The starting design is a 119-residue nanobody modeled against RsmD, a 16S rRNA (guanine(966)-N(2))-methyltransferase from Verrucomicrobiota.

Target: MRITGGQARGITLVTPKGDATRPATDGMREAVFSSLGPRVNEAHFLDLFAGSGAYGLEALSRGASSGTWVERNGRAAGCIKKNIAAVGKSLRRELIDSNVVMADALTLPWSKPMLPDLVFIDPPYDIILEVHERLFSGLAKLLAAHPDPWIVFEMPGEIELAPEGWELVKRLGKGARQPSVRFYRRAT

Starting design: QVQLQESGGGLVQAGGSLRLSCAASGSTFGIRIMGWYRQAPGKLRELVAAIDRSGGTKYADSVKGRFTISRDNAKNTVYLQMNSLKAEDTAVYYCNALRNVGFDYAEYWGQGTQVTVSS

This is the structural model for those sequences.
């Protein structure tokens, strides 16, 4: 697994061993960021269920300013910190206002609005149908002050989610039982 | 501590145009969202337009197609181009900025600039 584009392209990411959680493939992540385009520039991201931190780290390599990784697993959080150090060195940047929060994404303080421009959601596939309503309800509160937040949600191709108040604007990946990525923005 | 300074308000005839500016100074690192609100006498303050650092925008329905928000991130300045002005656009216009603070934000307001649209 490695950074696919931007200034830190080619940096290999350390990943948690033996975990059932799988981060997005390099190819899918590249397609996601190609689709996001200039929206990544100077963005602040929130990387929920961060794993190795690959989504947020790719965003930084491609011009994001900062972000927050949320990961409840201590070994995975440790991997994210190592990867931040490697990517930050390659970018020749101090990563001010970027942090790793060791927490369950489902228990975040949703009542306090936050201003991420991009939210990455890559949970374990087997929990998506159980937790998606809670996630979108929390995100609606968290993002209330933001004029145009985008949600990037990885899920198996057979899952169909149409969250109230959110419009699906793009889908990557077509096959059932294969990875897909859905892009949501606030419905008008 | 963020300080916001508005300029560009004034008196204009209906159908005319004005361009408002708002410059942020002080601790401007971490400002994510800038925008404009307005308040007419006896009315609640309402959102006019807001813009994120990447250029994503939101407009009140009453101003869509007439007003355009833009920003210069290097100067920490937000602009509101107001075209086809109507009498109902008469209000005090306030600059607003939101700065990230952990899982929250700090909110800052300018002192306001008067826009008066005469018929």

The structures and binding effects described here are all predictions, not measurements. Residues are numbered sequentially along each chain, without an antibody numbering scheme, and substitutions always refer to the binder.

CDR1 and CDR2 face charged target residues, including Arg39, Glu42 and Asp117, and rest against the neighboring Pro147. CDR3 lies along a greasier stretch around target Pro113, Met114 and Leu115. Each step modifies the best design so far, called the working design.

## Step 1: R32E+D104L

R32E+D104L appears to disfavor binding strongly, with no reliable pose predicted. Binder Arg32 forms a salt bridge with target Asp117 and hydrogen-bonds to Ser65 and the Glu42 backbone, while binder Asp104 pairs with target Lys112. Neither replacement can keep its salt bridge, and glutamate would probably be repelled by Asp117.

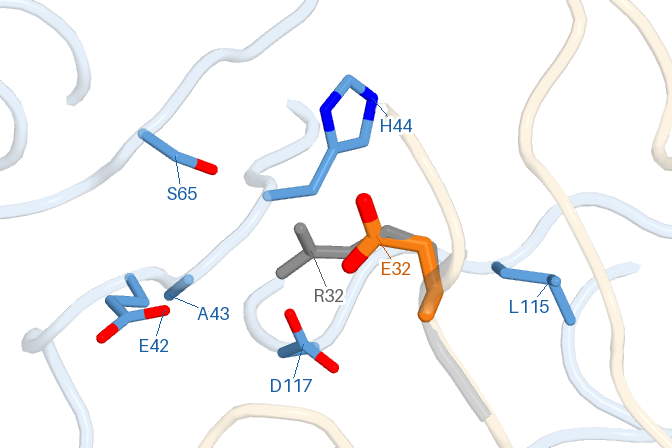
R32E overlaid on the earlier pose near target Glu42 and Asp117, with the old side chain gray, the new one orange and target residues blue. Dashes in these pictures mark polar contacts in a single prediction; the text goes by what most predictions agree on, which may be fewer bonds.

## Step 2: K58M+D104I

For K58M+D104I, predicted binding is much lower, and docking becomes uncertain. Methionine removes the positive charge of binder Lys58, which packs on target Pro147 close to Arg186. Any relief from repulsion may be outweighed by losing the bridge from binder Asp104 to target Lys112.

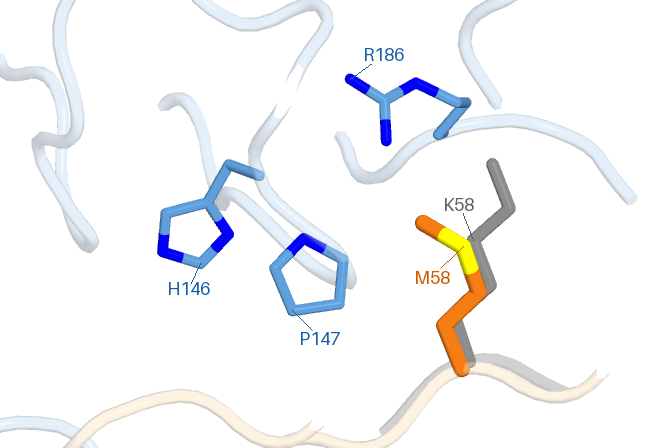
K58M overlaid on the earlier pose near target Pro147 and Arg186.

## Step 3: G56F+Y105R

The model suggests that G56F+Y105R greatly loosens binding, leaving no dependable pose. Binder Gly56 only grazes the target, and phenylalanine may not fit there. Binder Tyr105 covers target Pro113, Leu115 and Ala145, a nonpolar patch seemingly ill suited to arginine.

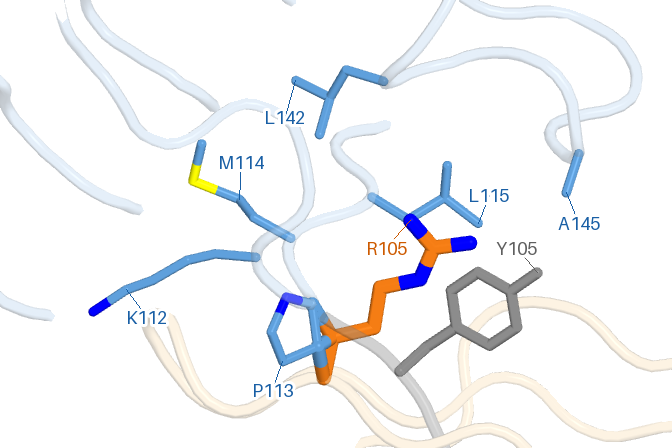
Y105R beside target Pro113, Leu115 and Ala145.

## Step 4: R32Y+L98Y

R32Y+L98Y appears to weaken binding severely, and the model cannot place the nanobody with confidence. Tyrosine gives up the charge that pairs binder Arg32 with target Asp117. Binder Leu98, like Arg32, touches target Leu115, so two rings may crowd that spot.

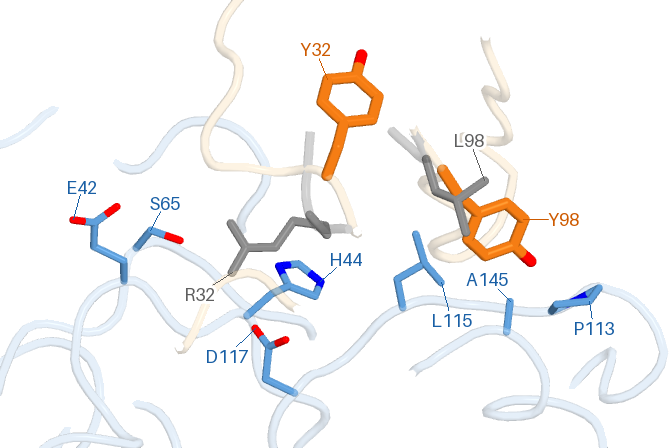
R32Y+L98Y overlaid on the earlier pose near target Leu115 and Asp117.

## Step 5: R53P+N100A

For R53P+N100A, expected binding is far lower, with no settled pose. Proline cannot reproduce the salt bridge from binder Arg53 to target Glu42, and it may distort CDR2. Alanine lacks the amide with which binder Asn100 hydrogen-bonds to the backbone of target Leu115.

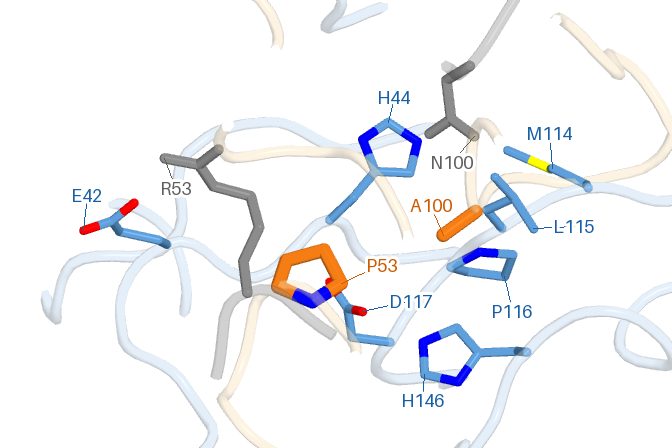
R53P+N100A overlaid on the earlier pose near target Glu42 and Leu115.

## Step 6: R32F+Y105N

Modeling suggests that R32F+Y105N sharply loosens binding and leaves the pose in doubt. Phenylalanine cannot make the polar contacts of binder Arg32, and asparagine offers target Pro113 and Leu115 much less nonpolar surface than Tyr105 does. Either loss could be responsible.

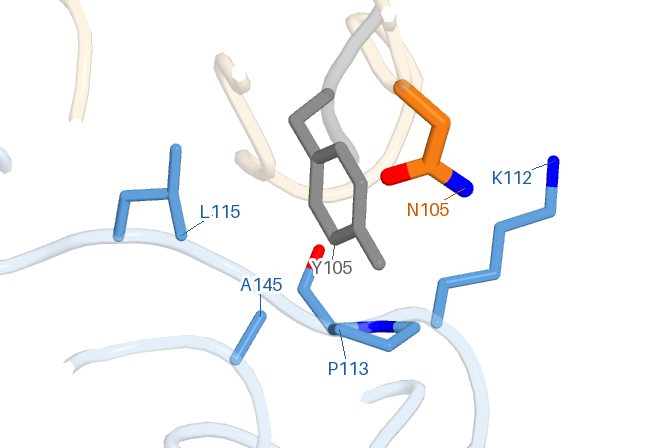
Y105N overlaid on the earlier pose near target Pro113, Leu115 and Ala145.

## Step 7: I33L+Y105L

I33L+Y105L appears to disfavor binding heavily, again without a trustworthy pose. Binder Ile33 rests on target His146 and Pro147, and Tyr105 on the patch around Pro113. Both positions stay hydrophobic, so shape may matter as much as greasiness.

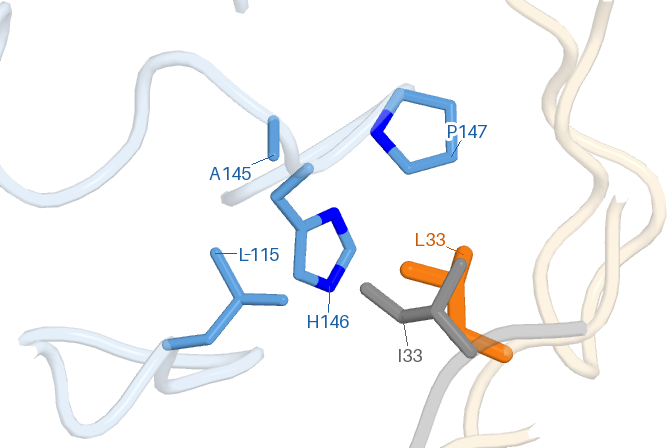
I33L beside target His146 and Pro147.

## Step 8: A50S+F103G

For A50S+F103G, computed binding is much lower, and no convincing complex forms. Serine brings a hydroxyl to where binder Ala50 meets target Pro147. Glycine removes the ring that binder Phe103 lays against target Val101, Leu108, Pro109 and Met114, plausibly the greater loss.

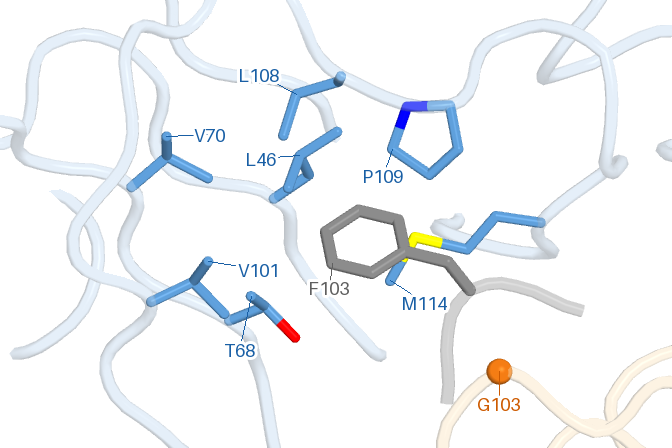
F103G overlaid on the earlier pose near target Val101, Leu108 and Met114.

## Step 9: S54A+N100L

The modeled complex suggests that S54A+N100L tightens binding, and it becomes the working design. Binder Ser54 loses its hydrogen bonds to the backbone of target Arg39 and Asn41, with alanine just brushing Arg39. Binder Leu100 packs against target His44, whereas asparagine hydrogen-bonded to the Leu115 backbone. Binder Asn73 also releases target Glu42, and Tyr105 leaves Ala145. The new packing may help, but the contacts do not fully explain the gain.

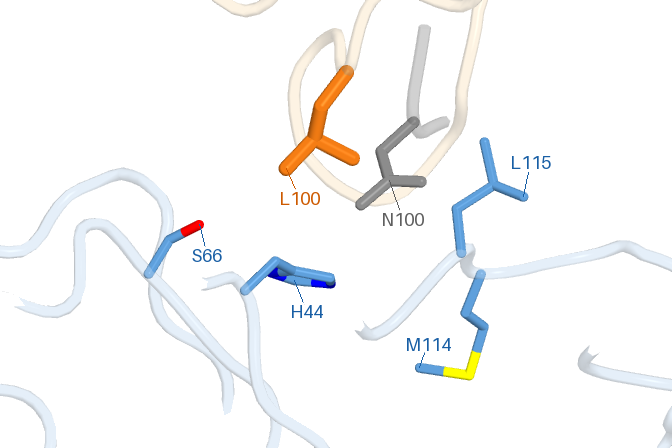
N100L beside target His44 and Leu115.

## Step 10: L100E+Y105R

L100E+Y105R appears very unfavorable for binding, with no reliable pose. Binder Leu100 packs on target His44, and Tyr105 on Pro113 and Leu115. Both replacements are charged, and shielding them from water is probably costly.

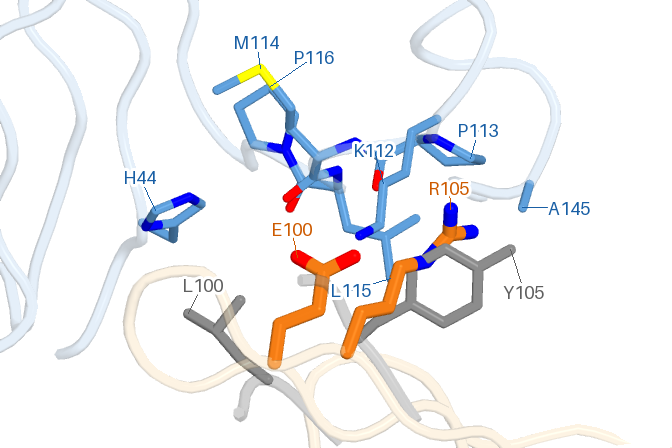
L100E+Y105R overlaid on the earlier pose near target His44, Pro113 and Leu115.

## Step 11: F29Y+F103L

For F29Y+F103L, predicted binding is much higher, and both substitutions are carried forward. Binder Phe29 has no lasting contact in the working design, whereas tyrosine packs against target Asp97 and hydrogen-bonds to it, a likely benefit of the added hydroxyl. Binder Phe103, by now lying on target Asp97, Ser98 and Asn99, gives way to a leucine touching only Asn99. Binder Arg32 and Leu100 gain packing on target Leu115, while Asp104 loses its bridge to Lys112.

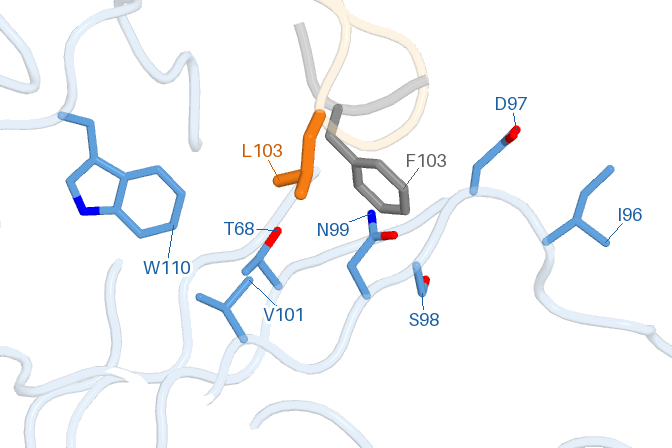
F103L beside target Asp97, Ser98 and Asn99.

## Step 12: R32H+I33V

The model suggests that R32H+I33V greatly loosens binding relative to the working design. Binder His32 hydrogen-bonds to target Asp117 but lacks arginine's salt bridge and its contacts with Glu42 and Leu115. Binder Val33 keeps target Pro147 but loses Leu115 and His146. Binder Tyr29 also leaves target Asp97, and Leu100 leaves Leu115, so the disruption seems to spread.

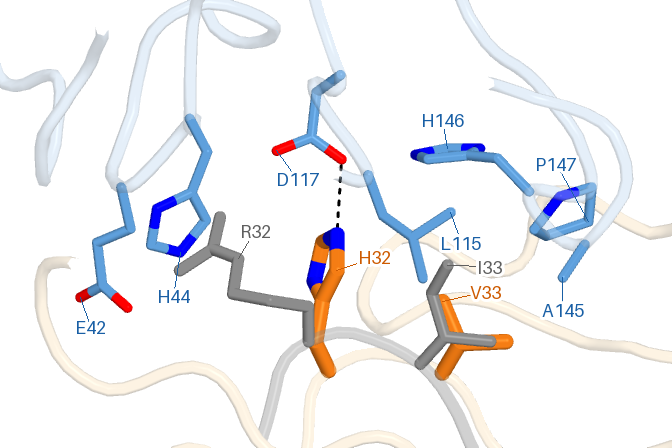
R32H+I33V beside target Leu115, Asp117 and Pro147.

## Step 13: R32F+L103V

R32F+L103V appears to impair binding badly, and the pose becomes uncertain. Phenylalanine at binder position 32 offers target Asp117 neither a charge nor a hydrogen bond. The shorter valine at 103 may also fail to reach target Asn99.

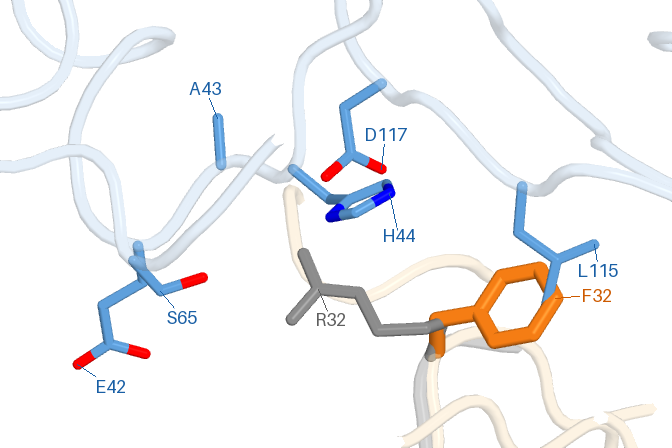
R32F overlaid on the earlier pose near target Glu42 and Asp117.

## Step 14: Y29H+R32N

For Y29H+R32N, expected binding is lower. Binder His29 does not sustain tyrosine's contacts with target Asp97, and Asn32 only skims target His44, Leu115 and Asp117, without arginine's salt bridge. Both can donate hydrogen bonds, but they may lack the reach or geometry.

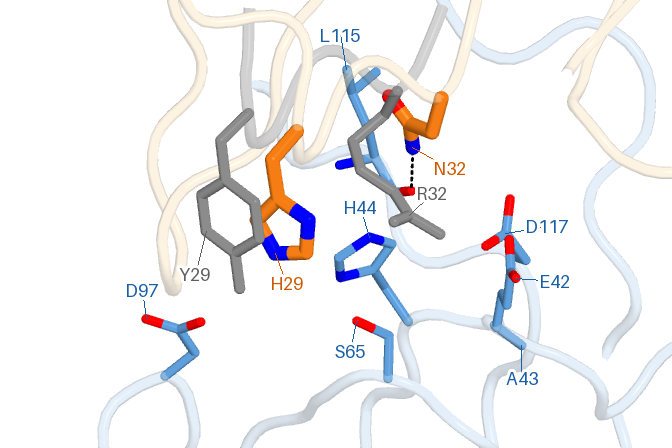
Y29H+R32N beside target Asp97, Leu115 and Asp117.

## Step 15: I51V+G102L

Modeling suggests that I51V+G102L loosens binding considerably. Binder position 51 hardly meets target Pro147 with either side chain. Binder Leu102 packs on target Asp97, which glycine only grazed, but Tyr29 stops packing there and Leu103 loses target Asn99. The added bulk may displace more useful contacts.

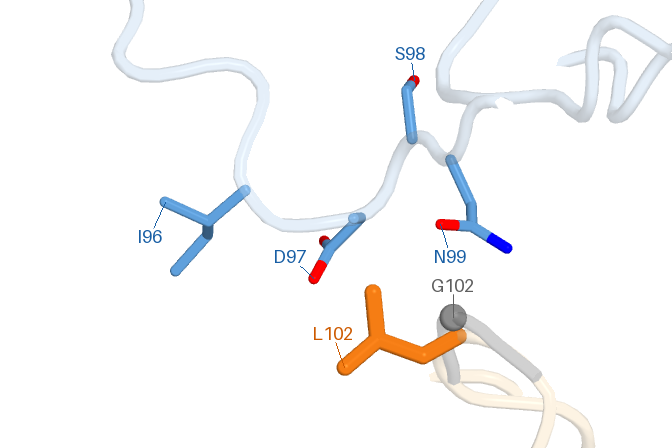
G102L beside target Asp97 and Asn99.

## Step 16: I33V+D52A

I33V+D52A appears to favor binding and becomes the working design. Binder Asp52, initially paired with target Arg39, by now sits near the like charges of Asp117 and Asp148. Alanine removes that charge, keeping contact with target Pro147 but not His146. Val33 sheds the same contacts as in step 12, so relief of repulsion is the likelier explanation. Binder Arg32 swings from target Glu42 and Asp117 to His44, Ser66 and a salt bridge with Asp97, while Leu103 loses Asn99.

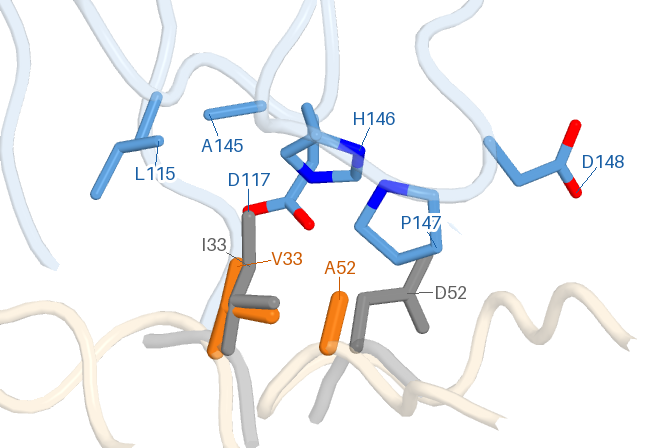
I33V+D52A beside target Asp117, Pro147 and Asp148.

## Step 17: R32H+D104G

For R32H+D104G, predicted binding is higher, and the pair is kept. Binder His32 gives up arginine's contacts with target His44, Ser66 and Asp97, but retains Leu115 and hydrogen-bonds to Asp117. Binder Asp104 no longer has a steady partner, and glycine only brushes target Pro113. Binder Val33, Arg53 and Leu103 gain packing on target Leu115, Glu42 and Asn99, respectively, while Leu98 loses Ala145 and Gly102 loses a backbone hydrogen bond to Asp97.

His32 with Val33 fares poorly in step 12, where binder Asp52 and Asp104 are still present. Removing one or both aspartates may be what accommodates that combination.

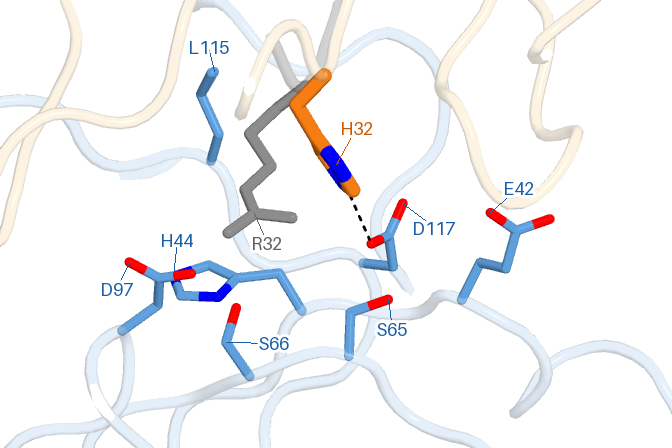
R32H beside target Asp97, Leu115 and Asp117.

## The final design and the target's preferences

The best design overall carries F29Y+R32H+I33V+D52A+S54A+N100L+F103L+D104G. It is predicted to bind far better than the starting design, with a confidently modeled interface.

Final design: QVQLQESGGGLVQAGGSLRLSCAASGSTYGIHVMGWYRQAPGKLRELVAAIARAGGTKYADSVKGRFTISRDNAKNTVYLQMNSLKAEDTAVYYCNALRLVGLGYAEYWGQGTQVTVSS

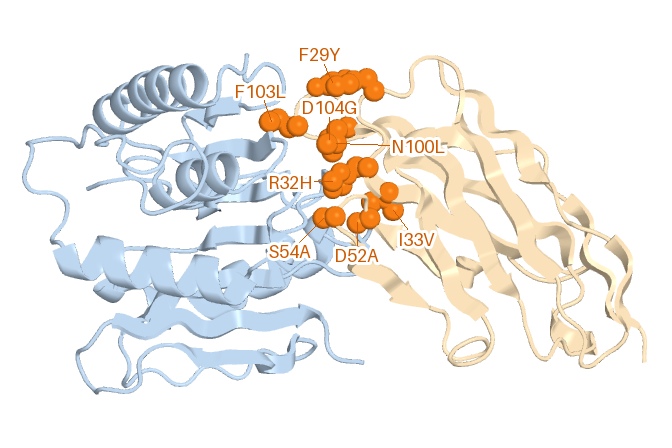
The final complex, with the target pale blue, the binder pale orange and side chains that differ from the start as orange spheres.

Because every step changes two residues, individual preferences remain inferences. The predictions favor nonpolar packing around two target residues. Leu115 is surrounded by binder His32, Val33, Leu98, Leu100 and Tyr105, while Pro147 takes the compact Val33, Ala50 and Ala52, along with Lys58. Binder Ala54 adds packing on target Ala43 and Asp117, and Leu103 on Thr68, Asn99 and Val101.

At the target's acidic residues, the predictions favor well-placed hydrogen-bond donors: binder Tyr29 for Asp97, Arg53 for Glu42, and arginine or, in the right surroundings, histidine at 32 for Asp117.

The models argue against acidic side chains near target Asp117 and Asp148, phenylalanine or tyrosine at binder position 32, and added bulk at 102. Binder Tyr105 is best retained, since every pair that replaces it is predicted to bind far worse.